# Editing a minibinder against a fungal peptidylprolyl isomerase

Our target was a fungal peptidylprolyl isomerase, an enzyme that speeds cis–trans switching of the peptide bond before proline. Its site offered an aromatic pocket, a neighbouring patch of isoleucines and several charged side chains.

The target: MVNLTIEYLRHGDGVFFPKPGDAVKIHYTGKLQSGLVFDSSVERNDAFIMIIGRGRAIRGWEEAILQISLGSKVLLTVPPELAYGSRGFPPHIPPNATLLFEVELLELNGLGYTDPISTVGNGSHA

The starting 65-residue binder: PLFRGFKSDKEVYDFAKKNGIPLDIDFESFKKAMKEHNPDLLGFDDKEMQVLYDMLKKQAKKEQQ

Predicted complex (target, then binder):
Amino acid sequence: MVNLTIEYLRHGDGVFFPKPGDAVKIHYTGKLQSGLVFDSSVERNDAFIMIIGRGRAIRGWEEAILQISLGSKVLLTVPPELAYGSRGFPPHIPPNATLLFEVELLELNGLGYTDPISTVGNGSHA
Amino acid sequence: PLFRGFKSDKEVYDFAKKNGIPLDIDFESFKKAMKEHNPDLLGFDDKEMQVLYDMLKKQAKKEQQ
Repeated sequence: MVNLTIEYLRHGDGVFFPKPGDAVKIHYTGKLQSGLVFDSSVERNDAFIMIIGRGRAIRGWEEAILQISLGSKVLLTVPPELAYGSRGFPPHIPPNATLLFEVELLELNGLGYTDPISTVGNGSHA
Repeated sequence: PLFRGFKSDKEVYDFAKKNGIPLDIDFESFKKAMKEHNPDLLGFDDKEMQVLYDMLKKQAKKEQQ
């Protein structure tokens, strides 16, 4: 068993974080630990929109997405207790599956991520 | 499924078409019609239904020429 983990592939703006009730627009790719992709918005070329904090997604998403800022790209490791548990979701998700998600927060309440132009003047980087 | 609801604009559009929901429907009628055909939406509030409505309208616009 592993805990929920958030590994940053790219940091966001560090300013705008989702709150319960916000609309979030994301791209994601979900994999089993075997590497099998079971769902991907990237493959559909159609970013996913949801209201966070309503319990509509698996618990791992509801917890993790509140912790990343606009523009973040993360790798989530989601234990089965925060996903589909001992039941799984046949035929795609087996019992007791740990799930891996690459998630990118594209918009928050319609606000898109604009990479602070390198003209911000401080040269900060991830 | 990862998410209870719809994962794309096309998914909402296809559901509406399959169930005879008019693409030029107003928001109040849309909420009623969608909830009648998908009981999982009964707990969705207006903000959540607005997201679905916007998804339908966006896809319907794409499907028109």

The binder's N-terminal loop lay in the pocket, by target Tyr28, Trp61 and Phe101, while its fourth helix covered target Ile49 and Ile51. A script chose the edits, applying each step to the best design so far, the parent. Every structure and binding verdict here came from computation, not measurement.

## Arginine 4 to glutamine, lysine 7 to arginine

The Gln4 and Arg7 variant gained predicted affinity and became the parent. Gln4 kept the backbone hydrogen bond to target Arg56 and also leaned against it, plausibly helped by shedding a like charge. Arg7 kept the salt bridge to target Asp39 and traded contact with Phe48 for Arg44. Either edit could have been responsible.

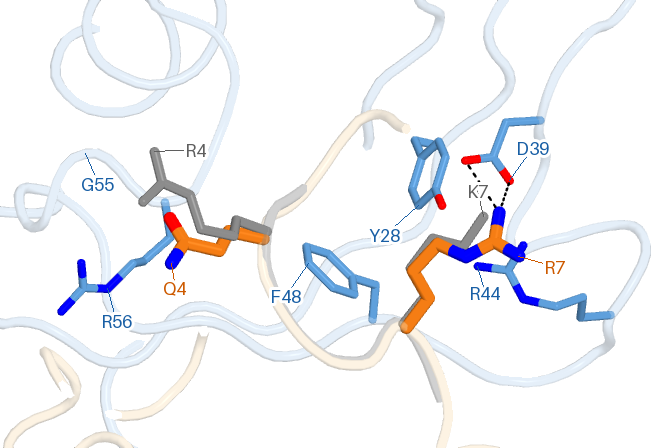
Lysine 7 to arginine and arginine 4 to glutamine near target Asp39, Arg44 and Arg56, with old side chains gray, new ones orange and target residues blue. Dashes in these pictures mark polar contacts in a single prediction; a bond that most other predictions lack is treated as absent in the text.

## Glycine 43 to tyrosine, lysine 47 to asparagine

The short version for this pair: much worse predicted binding, so the parent stayed. Tyr43 preserved the backbone bond to target Arg56. The shorter Asn47, however, lost lysine's hydrogen bond to the target's Gly21 backbone and only grazed Ile51.

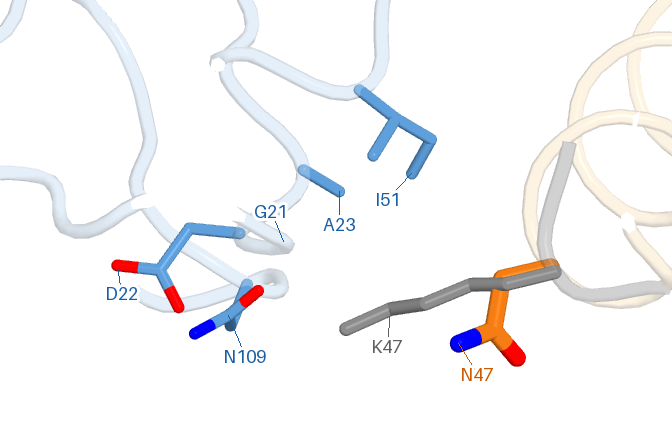
Lysine 47 to asparagine near target Gly21 and Ile51.

## Leucine 2 to tyrosine, phenylalanine 44 to leucine

With these edits, the complex was expected to form far less readily, and the variant was dropped. It could not be placed reliably. Binder Leu2 had filled the target's pocket and Phe44 had rested against target Arg56; disturbing either might have mattered.

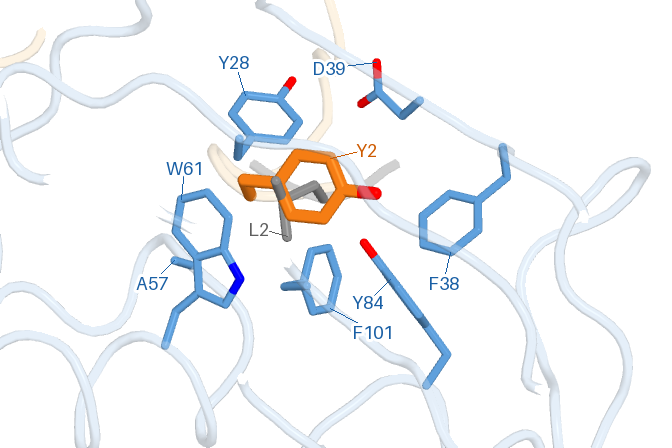
Leucine 2 to tyrosine near target Tyr28, Trp61 and Phe101.

## Arginine 7 to phenylalanine, aspartate 9 to proline

The Phe7 and Pro9 variant lost much of its predicted affinity and was set aside. Phe7 touched target Phe48 but gave up the Asp39 salt bridge. Pro9, lacking an amide hydrogen, no longer hydrogen-bonded to target Asp46. The pose shifted, and binder Leu2 left target Tyr28 and Trp61.

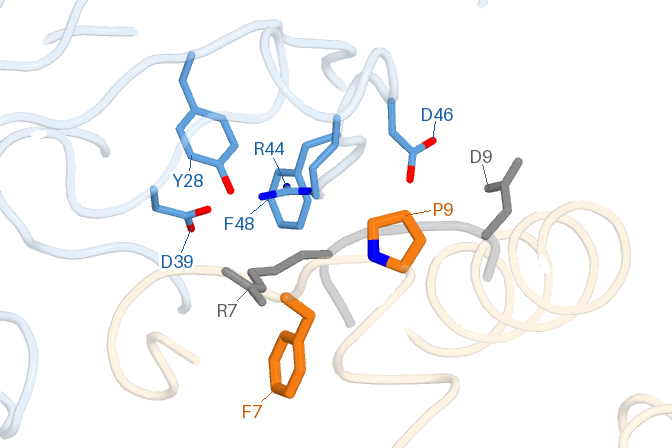
Arginine 7 to phenylalanine and aspartate 9 to proline near target Asp39, Asp46 and Phe48.

## Arginine 7 to valine, phenylalanine 44 to glutamine, glutamate 48 to methionine

In brief: much weaker predicted binding, and no new parent. The edits removed the charges that had paired with target Asp39 and Arg56, plus the ring beside Arg56. No dependable pose emerged to separate their effects.

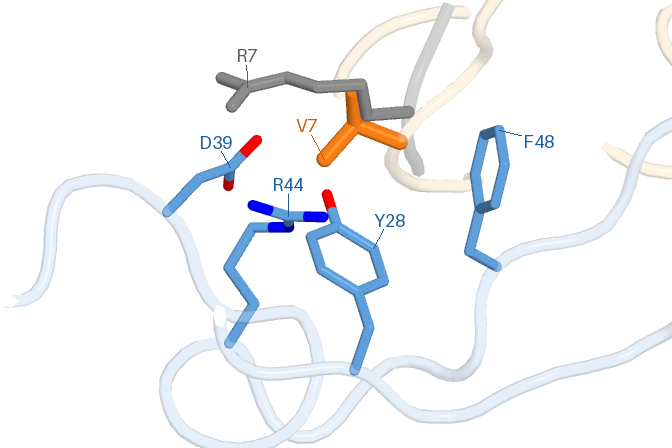
Arginine 7 to valine, laid onto the parent's pose, near target Asp39 and Arg44.

## Leucine 2 to valine, phenylalanine 3 to glutamine, glycine 43 to serine

This complex was predicted to form more readily, and all three edits were carried forward. The binder's N-terminus rearranged: Val2 moved to target Phe48, while Pro1 took over the pocket and the backbone bond to target Ile58. Gln3 exchanged some hydrophobic contact for hydrogen bonds to the target's backbone at Gly55, Arg56 and Ala57. Ser43 added a hydrogen bond to target Arg56. The gain could not be assigned to one edit.

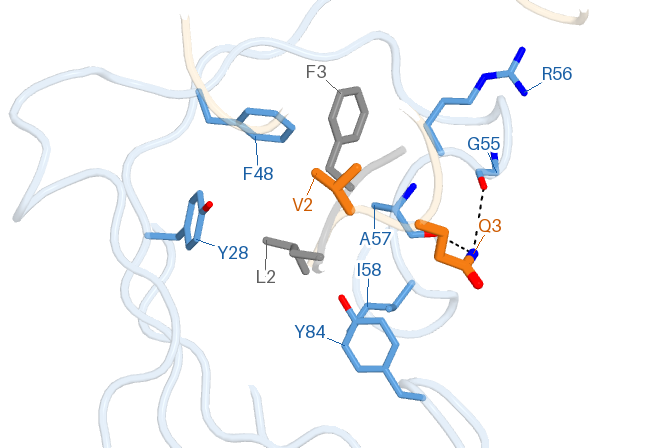
Leucine 2 to valine and phenylalanine 3 to glutamine near target Phe48, Gly55, Arg56 and Ala57.

## Arginine 7 to glutamate, phenylalanine 44 to leucine, glutamate 48 to glutamine

This variant lost predicted affinity heavily and was discarded. Its placement was uncertain, but in the parent's pose Glu7 would have faced the like charge of target Asp39, and neutral Gln48 could not have formed the salt bridge to target Arg56.

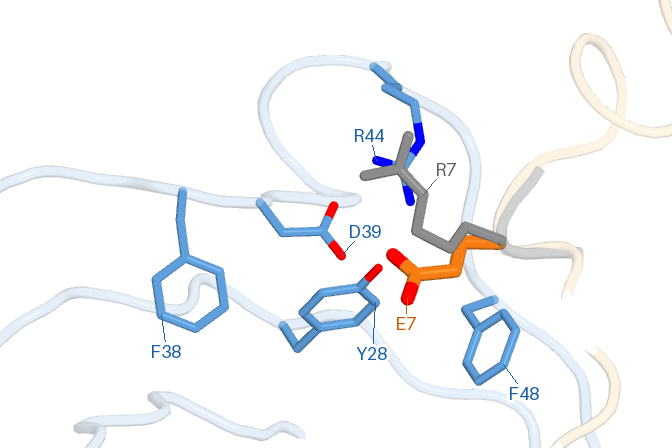
Arginine 7 to glutamate, laid onto the parent's pose, near target Asp39 and Arg44.

## Aspartate 9 to serine, histidine 37 to asparagine

The short version here: better predicted binding, and a new parent. Ser9 kept the backbone bond to target Asp46 and replaced an acid facing an acid with another hydrogen bond. Binder position 37 made no steady contact before or after, so serine seemed the likelier cause, though it was not tested alone.

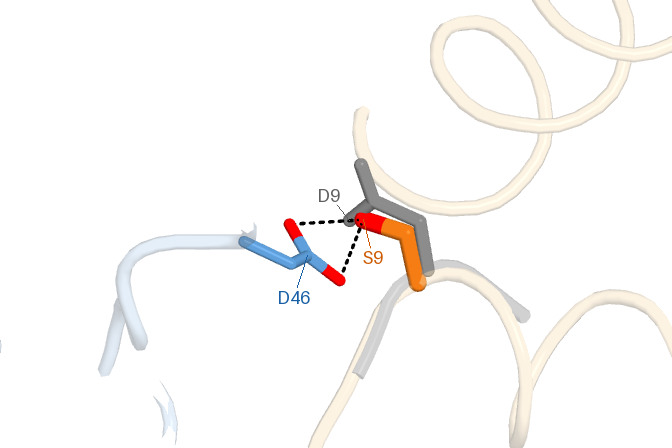
Aspartate 9 to serine beside target Asp46.

## Proline 1 to arginine, lysine 47 to tyrosine

After these edits, the complex was expected to form much less readily, and the parent stood. Arg1 sat outside the pocket, by target Tyr84 and Phe89, and binder Gln3 lost hydrogen bonds. Tyr47 still touched target Ile51 but bonded to Asn109 instead of Gly21.

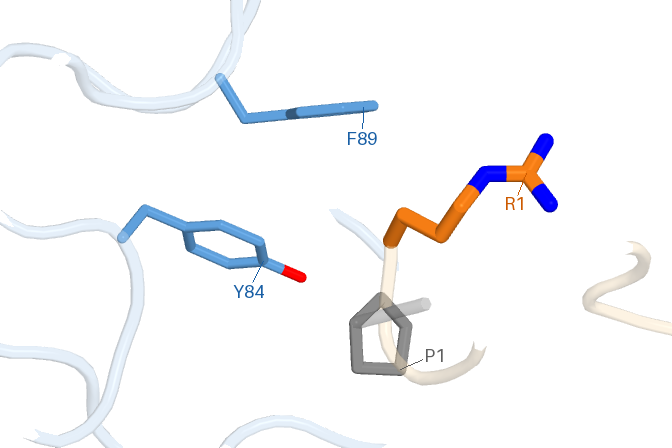
Proline 1 to arginine near target Tyr84 and Phe89, with the parent laid onto the new pose.

## Phenylalanine 6 to methionine, phenylalanine 44 to tyrosine, valine 51 to isoleucine

This variant showed a large drop in predicted affinity and was not kept. All three positions retained their target partners, so their own contacts did not explain it. Elsewhere, binder Gln4 lost its hydrogen bonds to target Arg56.

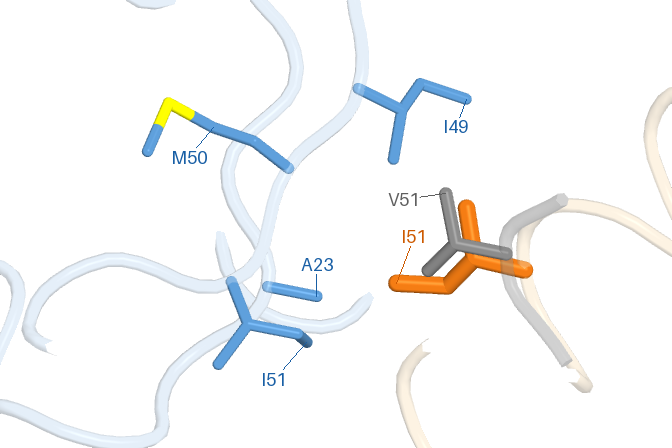
Valine 51 to isoleucine near target Ile49 and Ile51.

## Phenylalanine 44 to methionine, aspartate 45 to methionine

The verdict for these methionines: far worse modelled binding, leaving the parent in place. Met44 still lay against target Arg56, but without a flat ring. Met45 touched target Arg54 without aspartate's salt bridge, suggesting that contact was no substitute for charge.

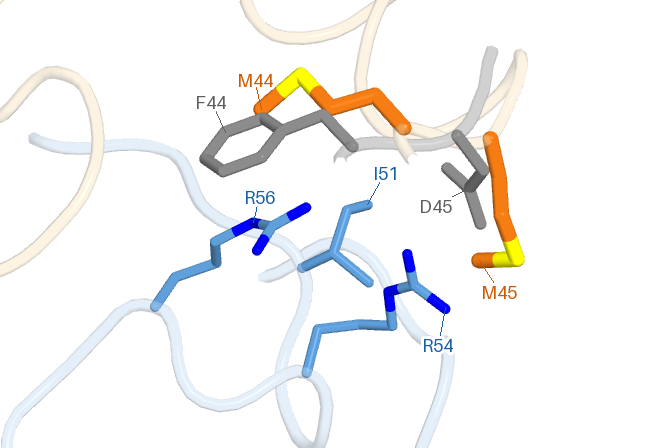
Phenylalanine 44 and aspartate 45, each to methionine, near target Arg54 and Arg56.

## Valine 2 to glycine, aspartate 45 to lysine

With Gly2 and Lys45, the complex was predicted to form far less readily, and neither was retained. No trustworthy pose was found. Glycine removed the side chain that had met target Phe48, and lysine probably brought repulsion from target Arg54.

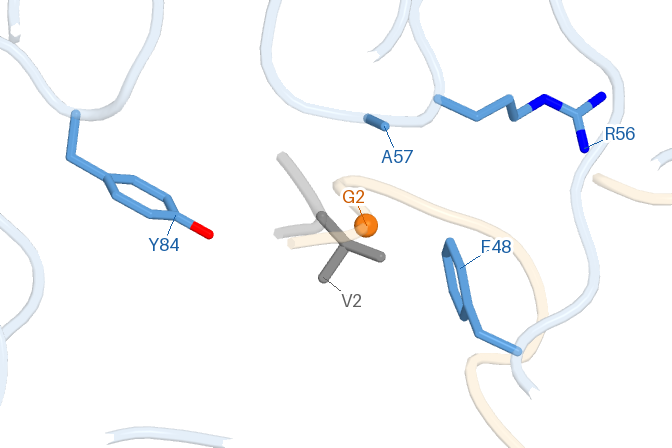
Valine 2 to glycine near target Phe48 and Tyr84.

## Valine 2 to tyrosine, glutamine 3 to phenylalanine, phenylalanine 44 to leucine

This variant lost predicted affinity and was passed over. Tyr2 made only glancing contacts, and Leu44 hardly reached target Arg56. Phe3 lay against target Ala57, Ile58 and Tyr84 without glutamine's hydrogen bonds, and binder Gln4 lost its bonds to target Arg56.

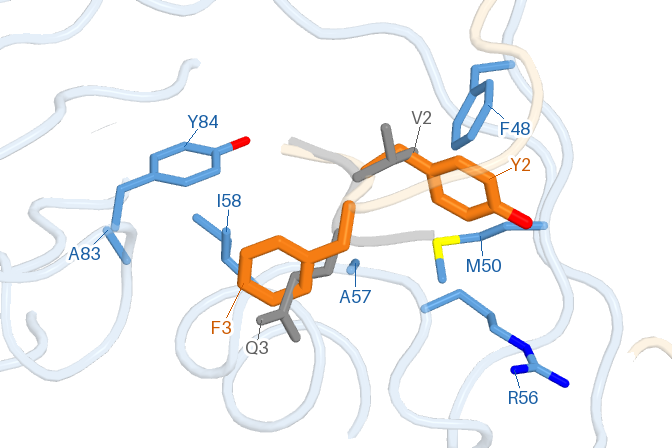
Glutamine 3 to phenylalanine and valine 2 to tyrosine near target Ala57, Ile58 and Tyr84.

## Glutamine 3 to phenylalanine, arginine 7 to lysine

In short, these returns to starting residues meant worse predicted binding, and the parent held. Lys7 preserved the salt bridge to target Asp39. Phe3 reached target Tyr28 and Trp61, which binder Pro1 vacated. That rearrangement and the loss of glutamine's hydrogen bonds seemed the likelier cost.

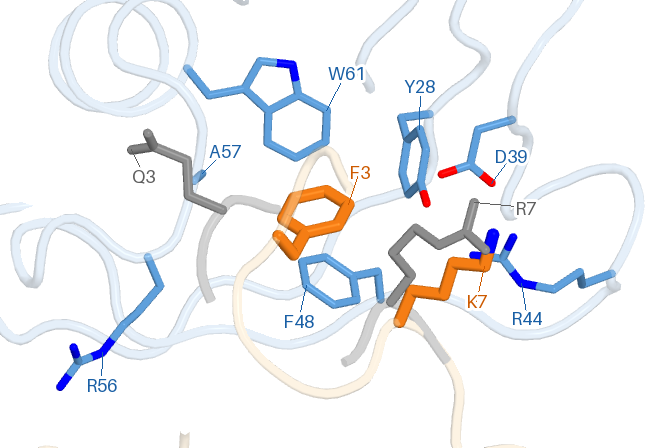
Glutamine 3 to phenylalanine and arginine 7 to lysine near target Tyr28, Asp39 and Trp61.

## Proline 1 to glutamate, phenylalanine 44 to glutamine

This complex was expected to form much less readily, so the edits were dropped. Glu1 abandoned the pocket for a salt bridge with target Arg87, and binder Val2 lost its hold on target Phe48 and Tyr84. Gln44 only brushed target Arg56.

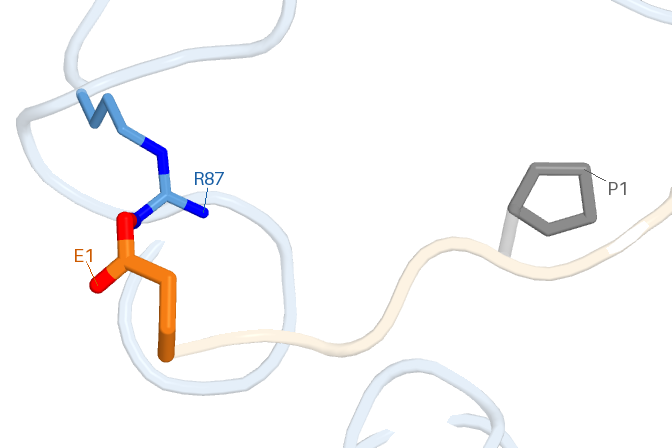
Proline 1 to glutamate beside target Arg87, with the parent laid onto the new pose.

## Proline 1 to valine, arginine 7 to tyrosine, aspartate 45 to glutamate

This variant gave up much predicted affinity and was not adopted. Val1 touched target Ala57 and Trp61 but missed Tyr28 and Phe101. Tyr7 lost the salt bridge to target Asp39, while Glu45 preserved the one to Arg54.

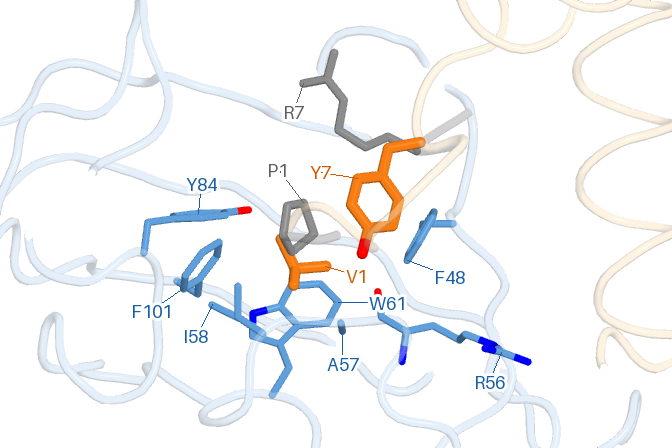
Proline 1 to valine and arginine 7 to tyrosine near target Ala57, Trp61 and Phe101.

## Proline 1 to phenylalanine, lysine 47 to methionine

The short version for this pair: much worse computed binding, with the parent unchanged. Phe1 filled the pocket extensively, but binder Val2 and Gln3 lost hydrogen bonds to target Tyr84 and Gly55. Met47 kept contact with target Ile51 but lacked lysine's bond to Gly21.

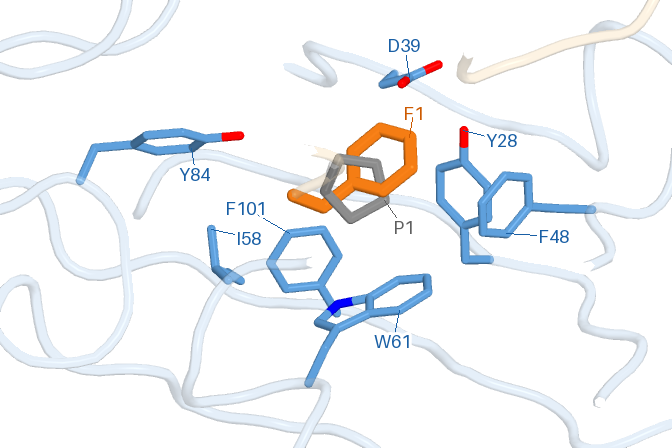
Proline 1 to phenylalanine near target Tyr28, Trp61 and Phe101.

## The resulting binder

The best design carried leucine 2 to valine, phenylalanine 3 to glutamine, arginine 4 to glutamine, lysine 7 to arginine, aspartate 9 to serine, histidine 37 to asparagine and glycine 43 to serine. It was predicted to bind far better than the start, with a confidently modelled interface.

Its sequence: PVQQGFRSSKEVYDFAKKNGIPLDIDFESFKKAMKENNPDLLSFDDKEMQVLYDMLKKQAKKEQQ

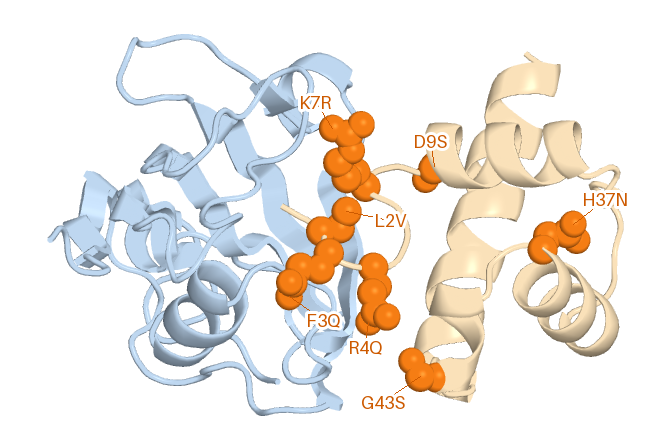
The final complex, target pale blue and binder pale orange, with side chains that differ from the start as orange spheres.

## What this target wanted

Edits always came in groups, so these preferences were inferences. At the binder's N-terminus, the predictions favored Pro1 in the aromatic pocket, a compact hydrophobic Val2, and glutamines at 3 and 4 hydrogen-bonding along target Gly55 to Ala57.

They also favored matched charges: binder Arg7 against target Asp39, and binder Asp45 and Glu48 against target Arg54 and Arg56. Small, polar Ser9 suited target Asp46. Binder Ser43 and Phe44 attended target Arg56, while binder Lys47 and Val51 covered the isoleucine patch, the lysine also reaching target Gly21.

The predictions argued against neutralizing or reversing those paired charges, putting charged residues at binder position 1 or aromatic rings at 1 to 3, and replacing binder Phe44 or Lys47.